The target is an N-acetyltransferase domain-containing protein, and the sequence used here may be just one domain of it.

Target sequence: MLHHTITRLPAEDFHDSVKGLAGLLADVVADGSSLGFLFPFDQDEAAAWWHTRQPAVSDGSLAVWVAHGPGGIVGTVSLALERKPNGRHRAEIVKLMVHRDARGQGLARALLATAEQAAARAGVTLLLLDTVTGSAADHLYLAAGWTRYGIVPGYAVDPAGSPEDCSFHYKQLA

The site spans helices, strands and loops, and the starting design, a 66-residue minibinder, lies across it with its second and third helices.

Starting design: MAEVFREFFTEENRALFEYMAEFLEAFLARYERKGLSDEQAKRGFKAWLDEAWDIYEDYKRERGLQ

On binder helix 2, Y19, M20 and F23 gather around target H139, while charged side chains pair with target R148, D158, E164 and D165. Binder helix 3 runs past target G134, S135, A136 and L140 and reaches the stretch from R103 to R109. Every structure and every effect on binding here is computed, and none is measured. Each trial mutates the best design so far, called the working design.

Trial 1 makes two mutations, K34I and R43L. Binder K34, on helix 2, forms salt bridges with target D158 and E164, while R43, on helix 3, has no consistent partner. Relative to the working design, the double mutant is predicted to bind worse. Its placement on the target is uncertain. Isoleucine cannot pair with the two carboxylates, which is a plausible cause, although the effect of R43L cannot be separated out. Neither mutation is kept.

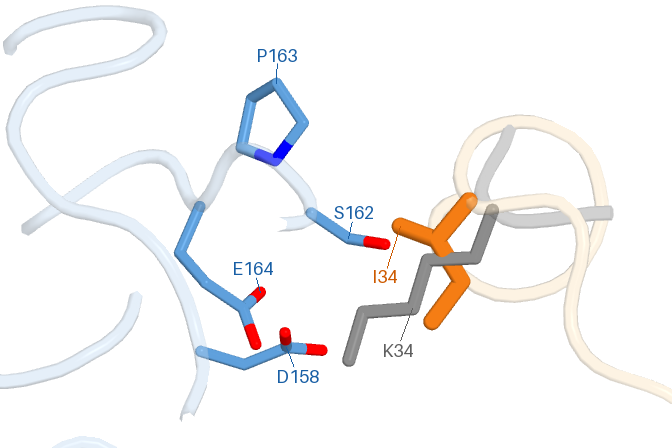
K34I laid onto the earlier design's pose, with the old side chain in gray, the new one in orange and target D158, S162, P163 and E164 in blue. Only one of the repeated predictions is pictured each time, with dashes for its possible hydrogen bonds; the text counts only contacts that most of the models share.

Trial 2 is E62Q, at a helix 3 glutamate that forms a salt bridge with target R109. Predicted binding with E62Q holds. There is no reliable model of what the glutamine touches, but since it keeps the size of glutamate and drops the charge, this salt bridge seems to contribute little. The working design keeps E62.

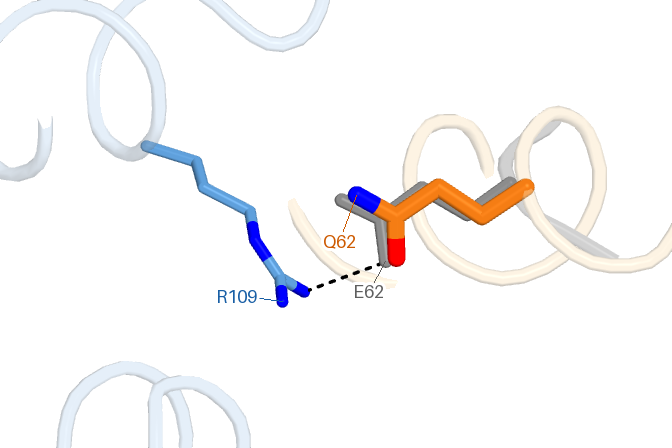
Binder mutation E62Q beside target R109.

In trial 3 the binder is changed by E22I, replacing a helix 2 glutamate that pairs with target R148. What follows is a predicted impairment of binding. The variant has no dependable bound structure. A branched hydrocarbon offers nothing to the charge of an arginine, so the missing salt bridge is the likely cost. E22 stays.

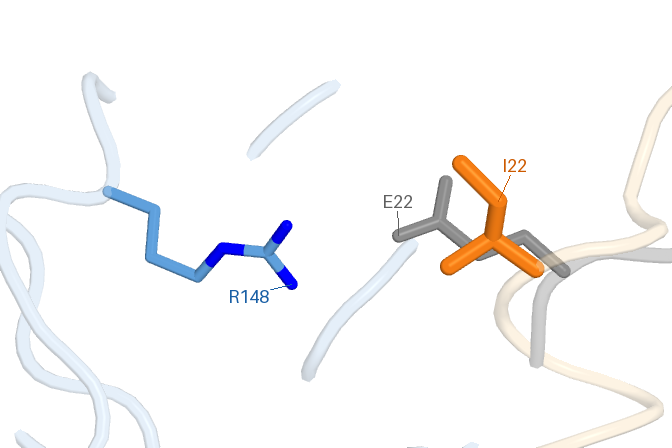
Binder mutation E22I beside target R148.

Trial 4 tests A52G on helix 3, where the alanine only grazes target A136. Computed affinity is diminished versus the working design. No trustworthy pose emerges, and so faint a contact hardly explains the result. Glycine is a poor helix former and may loosen the binder here, so the loss could be indirect. A52 stays.

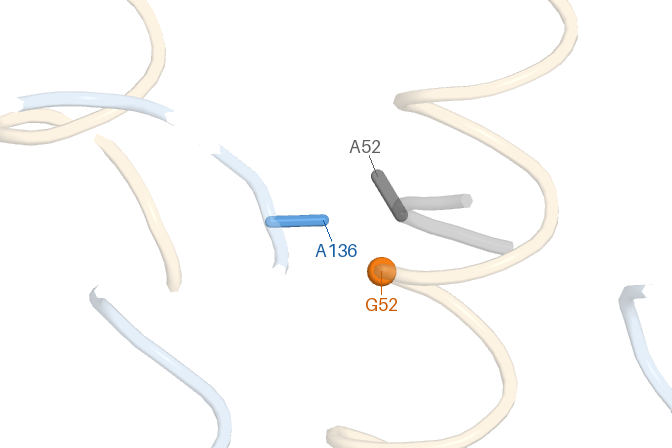
Binder mutation A52G near target A136.

Trial 5 is D58W. The aspartate, on helix 3, rests against target R109 and forms a salt bridge with it. Relative to the working design, D58W is predicted to bind better. The tryptophan still lies against R109 and also reaches target A143 and A144. A broad indole can cover both an arginine side chain and small nonpolar residues, which likely repays the lost charge pair.

Elsewhere, binder Y19 gains a hydrogen bond to target H139, binder A26 meets target T133, and binder I55 trades target A136 for H139. Binder F23 loses touch with target G134, and binder E62 loses its salt bridge to target R109. D58W enters the working design.

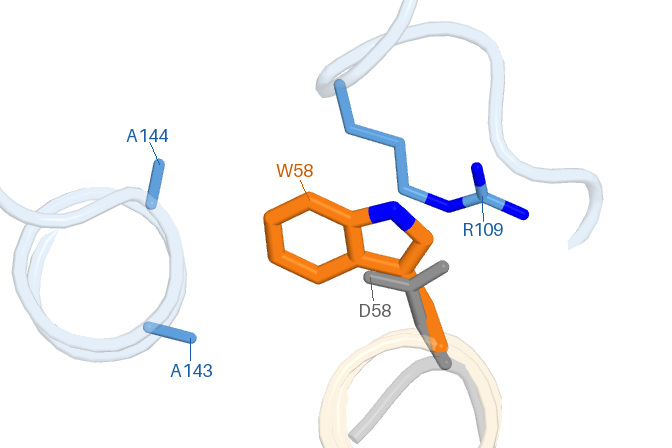
D58W with target R109, A143 and A144, the old binder laid onto the new pose.

Trial 6 combines F23H with W58D. Binder F23, on helix 2, sits against target D138, H139 and L142, and W58 covers target R109, A143 and A144. Predicted binding with the pair worsens sharply. The new contacts cannot be assigned with confidence. Undoing the previous gain probably accounts for part of the drop, and the histidine cannot be judged separately. Both mutations are dropped.

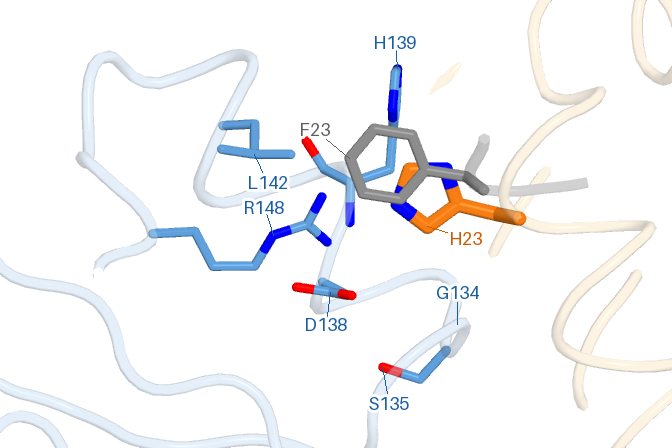
F23H among target G134, S135, D138, H139, L142 and R148.

In trial 7 helix 3 is changed by E51V and A52I. Binder E51 lies against target R103 and A136 and hydrogen bonds to the backbone of G104, while A52 now brushes target H139. What follows is a large predicted impairment, with no well-defined complex. Valine cannot make the glutamate's hydrogen bond, and isoleucine may crowd a space that suits alanine. Either or both could be responsible, and neither is kept.

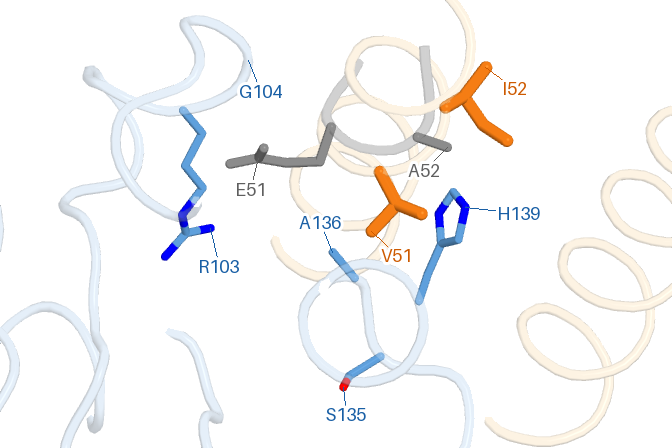
E51V and A52I laid onto the earlier design's pose, with target R103, G104, S135, A136 and H139.

Trial 8 makes F23V alone, at the ring that contacts target D138, H139 and L142. Computed affinity is greatly diminished versus the working design. The pose is unresolved, but valine is short and branched, and probably cannot reach across this patch as a flat ring does. F23 stays.

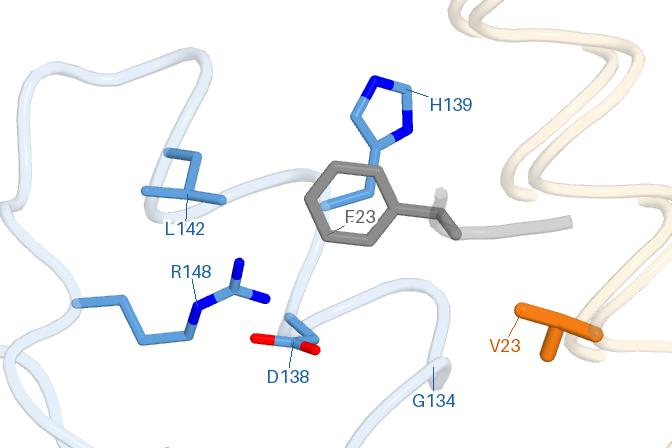
F23V laid onto the earlier design's pose, near target D138, H139 and L142.

Trial 9 is F23Y, adding a hydroxyl to the same ring against target D138, H139 and L142. Relative to the working design, F23Y is expected to bind worse. Again there is no secure pose to inspect. The loss is smaller than with valine, which suggests that a ring is useful but that extra length ending in a hydroxyl fits poorly. The working design is unchanged.

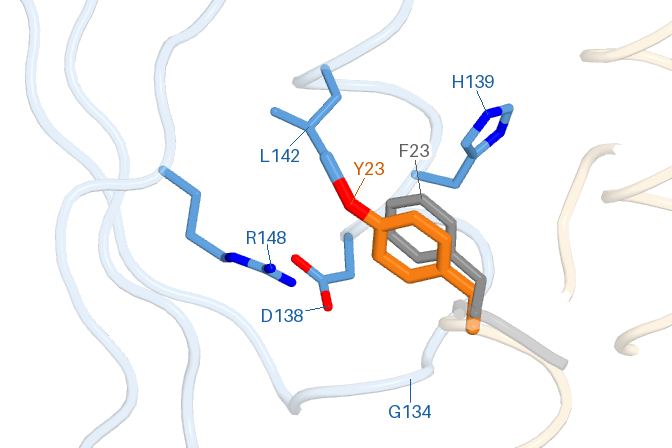
F23Y with target G134, D138, H139, L142 and R148.

Trial 10 tests I55Y on helix 3, where isoleucine nestles against target H139 and L140. Predicted binding with I55Y worsens greatly, and the binder cannot be placed reliably. A compact aliphatic group suits the leucine and the face of the histidine, whereas a long phenol may push the two surfaces apart. I55 stays.

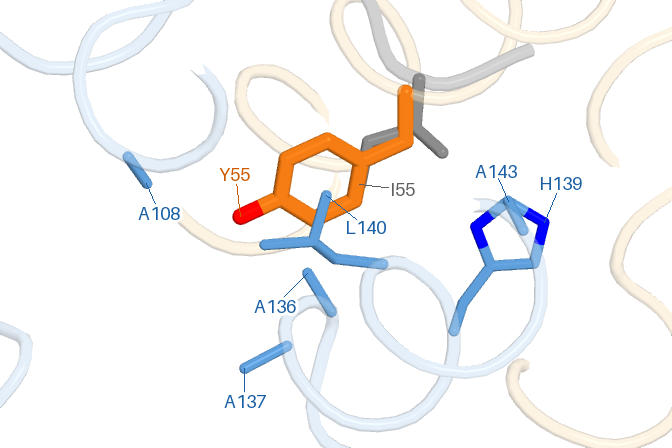
I55Y among target A108, A136, A137, H139, L140 and A143.

In trial 11 the binder is changed by E57L and W58D. On helix 3, E57 makes no lasting contact with the target, while W58 lies over target R109, A143 and A144. What follows is a severe predicted impairment, without a dependable structure. As in trial 6, removal of the indole is the natural suspect, though a cost from E57L cannot be excluded. Neither mutation is carried forward.

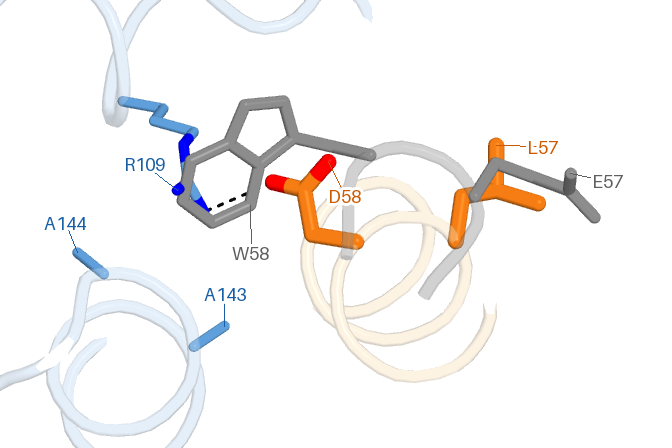
W58D and E57L with target R109, A143 and A144.

Trial 12 is G44Q, at a helix 3 glycine with no regular target contact. Computed affinity is greatly improved over the working design. The glutamine only just reaches target D31, and binder R33 gains a backbone hydrogen bond with target S162. These contacts seem too modest for so large a change. Replacing glycine with a good helix former may steady helix 3, which carries much of the interface. G44Q joins D58W in the working design.

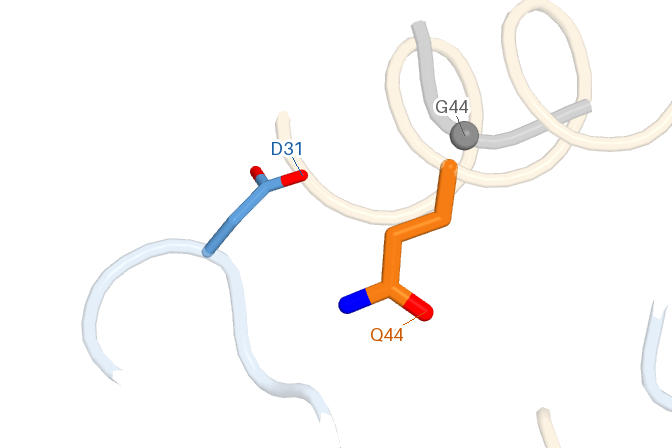
Binder mutation G44Q near target D31.

Trial 13 makes A26E on helix 2, where alanine sits against target T133. Relative to the working design, A26E is predicted to bind worse. The glutamate keeps the T133 contact and forms a salt bridge with target R148, but it also comes close to the negative charge of target D138. Binder R30 gains packing against target E164, and binder R33 loses its hydrogen bond with target S162. Repulsion and the cost of partly burying a carboxylate may outweigh the new charge pair. A26 stays.

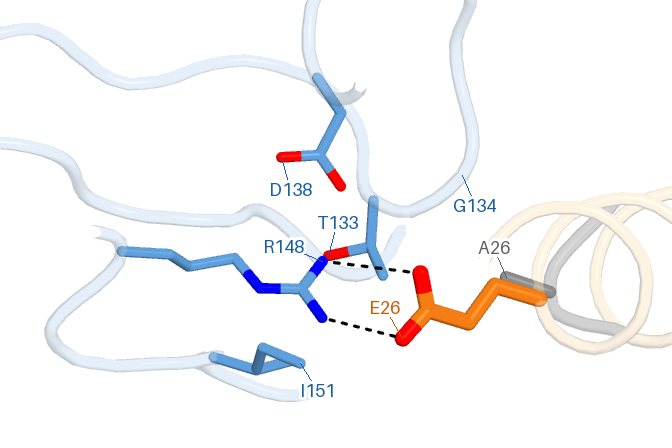
A26E with target T133, G134, D138, R148 and I151.

Trial 14 repeats F23V, now with Q44 present. The phenylalanine still contacts target D138, H139 and L142. Predicted binding with F23V again worsens steeply, and no clear pose results. The gain on helix 3 apparently cannot make up for removing the ring on helix 2, and the mutation is discarded.

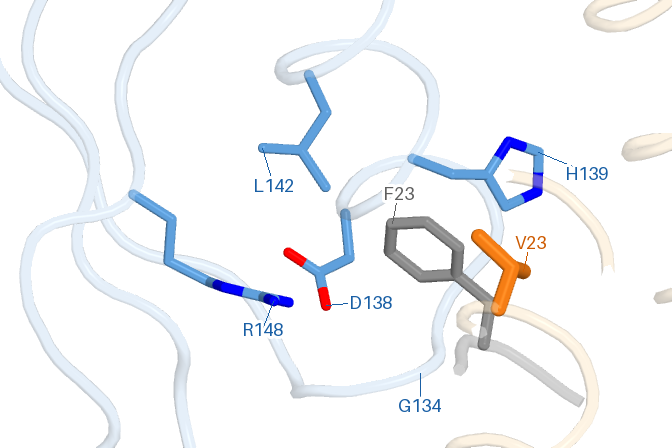
F23V with target G134, D138, H139, L142 and R148.

In trial 15 the binder is changed by E51Q. The glutamate touches target R103 and A136 and hydrogen bonds to the backbone of G104. What follows is a large predicted impairment. Glutamine keeps the packing but loses the hydrogen bond. Binder A26 also parts from target T133, R33 from target S162, and D54 loses a salt bridge with target R109, while binder R43 pairs with target D31 and I55 regains target A136.

Because the shape hardly changes, the carboxylate itself probably matters, as a strong hydrogen bond acceptor next to a positive arginine. That reading also fits trial 7. E51 stays.

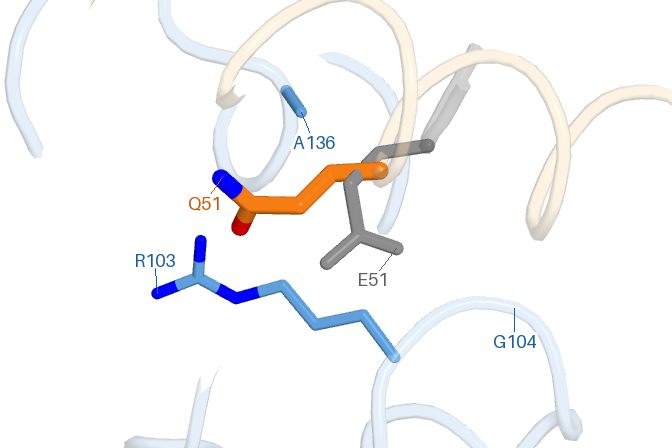
E51Q with target R103, G104 and A136.

Trial 16 tests R63P near the end of helix 3, where arginine makes only glancing contact with target A143. Computed affinity is much diminished versus the working design. Proline has no stable target contact, binder R33 loses its hydrogen bond with target S162, and binder W48 comes away from target S135. Proline may distort the helix, or the arginine itself may be needed. The local contacts do not settle it, and R63 stays.

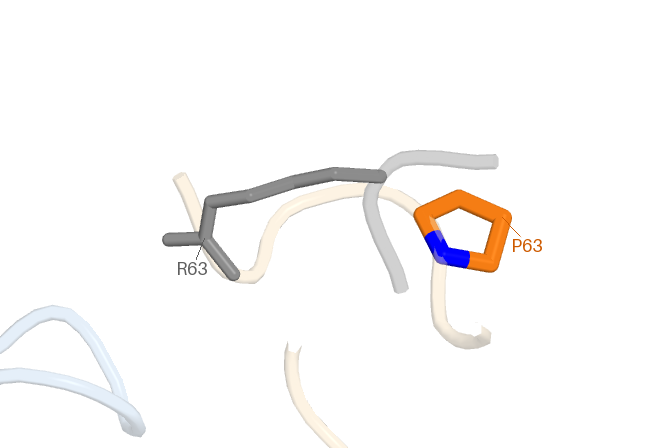
R63P with the old binder laid onto the new pose and no target residue close enough to be drawn.

Trial 17 is R63E, replacing the same arginine at the fringe of target A143. Relative to the working design, R63E is expected to bind far worse. Glutamate finds no steady partner either, and the same R33 and W48 contacts disappear. Binder R33 instead hydrogen bonds to the backbone of target P163, and binder R43 pairs with target D31. Since two very different replacements are costly, proline geometry is not a sufficient explanation. R63 may support the binder's fold or charge balance, and it is retained.

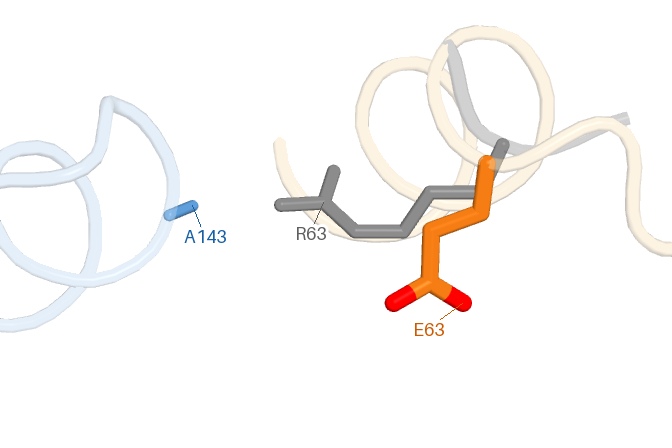
Binder mutation R63E near target A143.

Trial 18 combines M20S and A47S. Binder M20, on helix 2, leans on target H139, and A47, on helix 3, has no persistent contact. Predicted binding with the pair improves. S20 stays against H139 and adds a hydrogen bond to it, while S47 hydrogen bonds to target R103. Binder R43 gains a salt bridge with target D31, whereas binder Y19 loses its hydrogen bond to H139 and Y59 its packing against target A143.

Small hydroxyl groups plausibly suit these polar partners while adding little bulk, but neither serine can be credited alone. Both enter the working design.

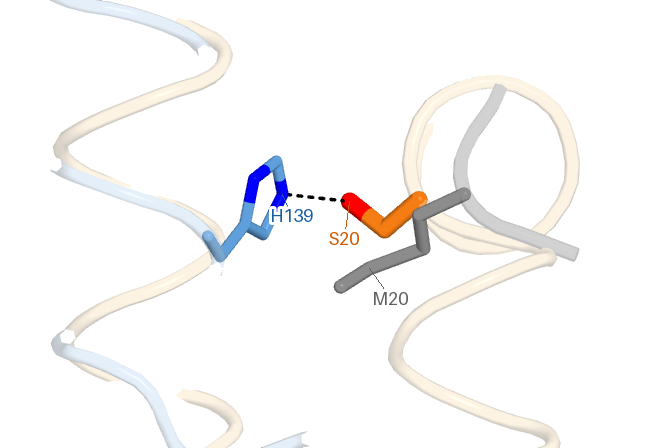
Binder mutation M20S beside target H139.

In trial 19 helix 2 is changed by F17Y and F23H. Binder F17 does not consistently touch the target, and F23 lies against target D138, H139 and L142. What follows for predicted binding is no net effect. Y17 remains out of steady contact, and H23 keeps H139 and L142 but not D138. Binder Y19 and A26 lose their packing against target H139 and T133 respectively, and binder W48 loses its hydrogen bond to the backbone of target G134.

A compact, flat imidazole may do much of the phenyl ring's job, although compensation by F17Y is possible. This is also a reason not to blame histidine for trial 6. The working design is unchanged.

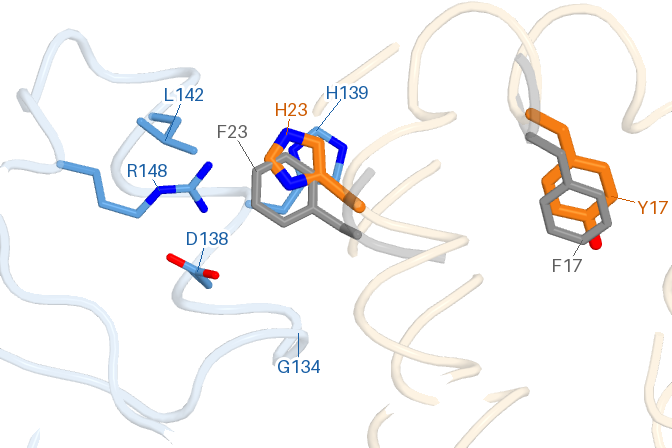
F23H and F17Y with target G134, D138, H139, L142 and R148.

The best design overall carries M20S, G44Q, A47S and D58W. It is predicted to bind far better than the starting design, and its interface is modelled with confidence.

Final design: MAEVFREFFTEENRALFEYSAEFLEAFLARYERKGLSDEQAKRQFKSWLDEAWDIYEWYKRERGLQ

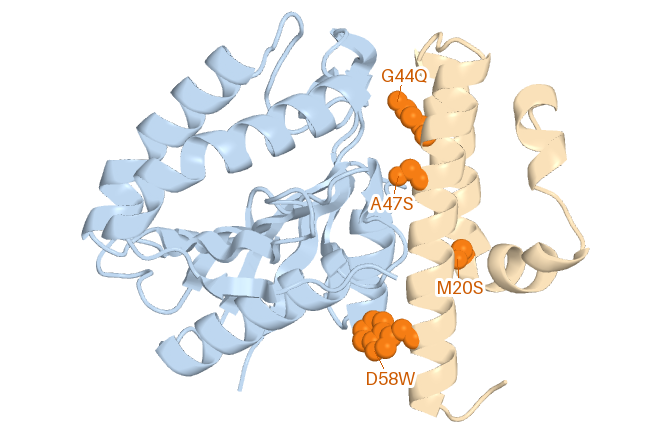
The whole final complex, with the target in pale blue, the binder in pale orange and the side chains that differ from the start as orange spheres.

The predictions favor a binder that fits closely around target H139. Binder position 23 prefers a flat ring against H139 and L142: phenylalanine serves, and histidine is tolerated alongside F17Y. Position 55 suits a compact aliphatic side chain against target H139 and L140, and position 58 favors tryptophan over aspartate across target R109, A143 and A144. Binder W48, never mutated, covers target S135 and A136 and hydrogen bonds to the backbone of G134.

Around this core, the predictions favor glutamate at binder position 51 for target R103 and G104, glutamate at 22 for target R148, and probably lysine at 34 for target D158 and E164. Serines at 20 and 47 are favored as a pair, bonding to target H139 and R103. Glutamine is much preferred to glycine at 44, and in the final model it hydrogen bonds to the backbone of target D31. Arginine at 63 is worth keeping despite its slight contact, while the charge at 62 appears dispensable.

The changes to avoid, on these predictions, are glycine at binder positions 44 and 52, valine or tyrosine at 23, tyrosine at 55, loss of the carboxylate at 22 or 51, proline or glutamate at 63, and glutamate at 26, close to target D138.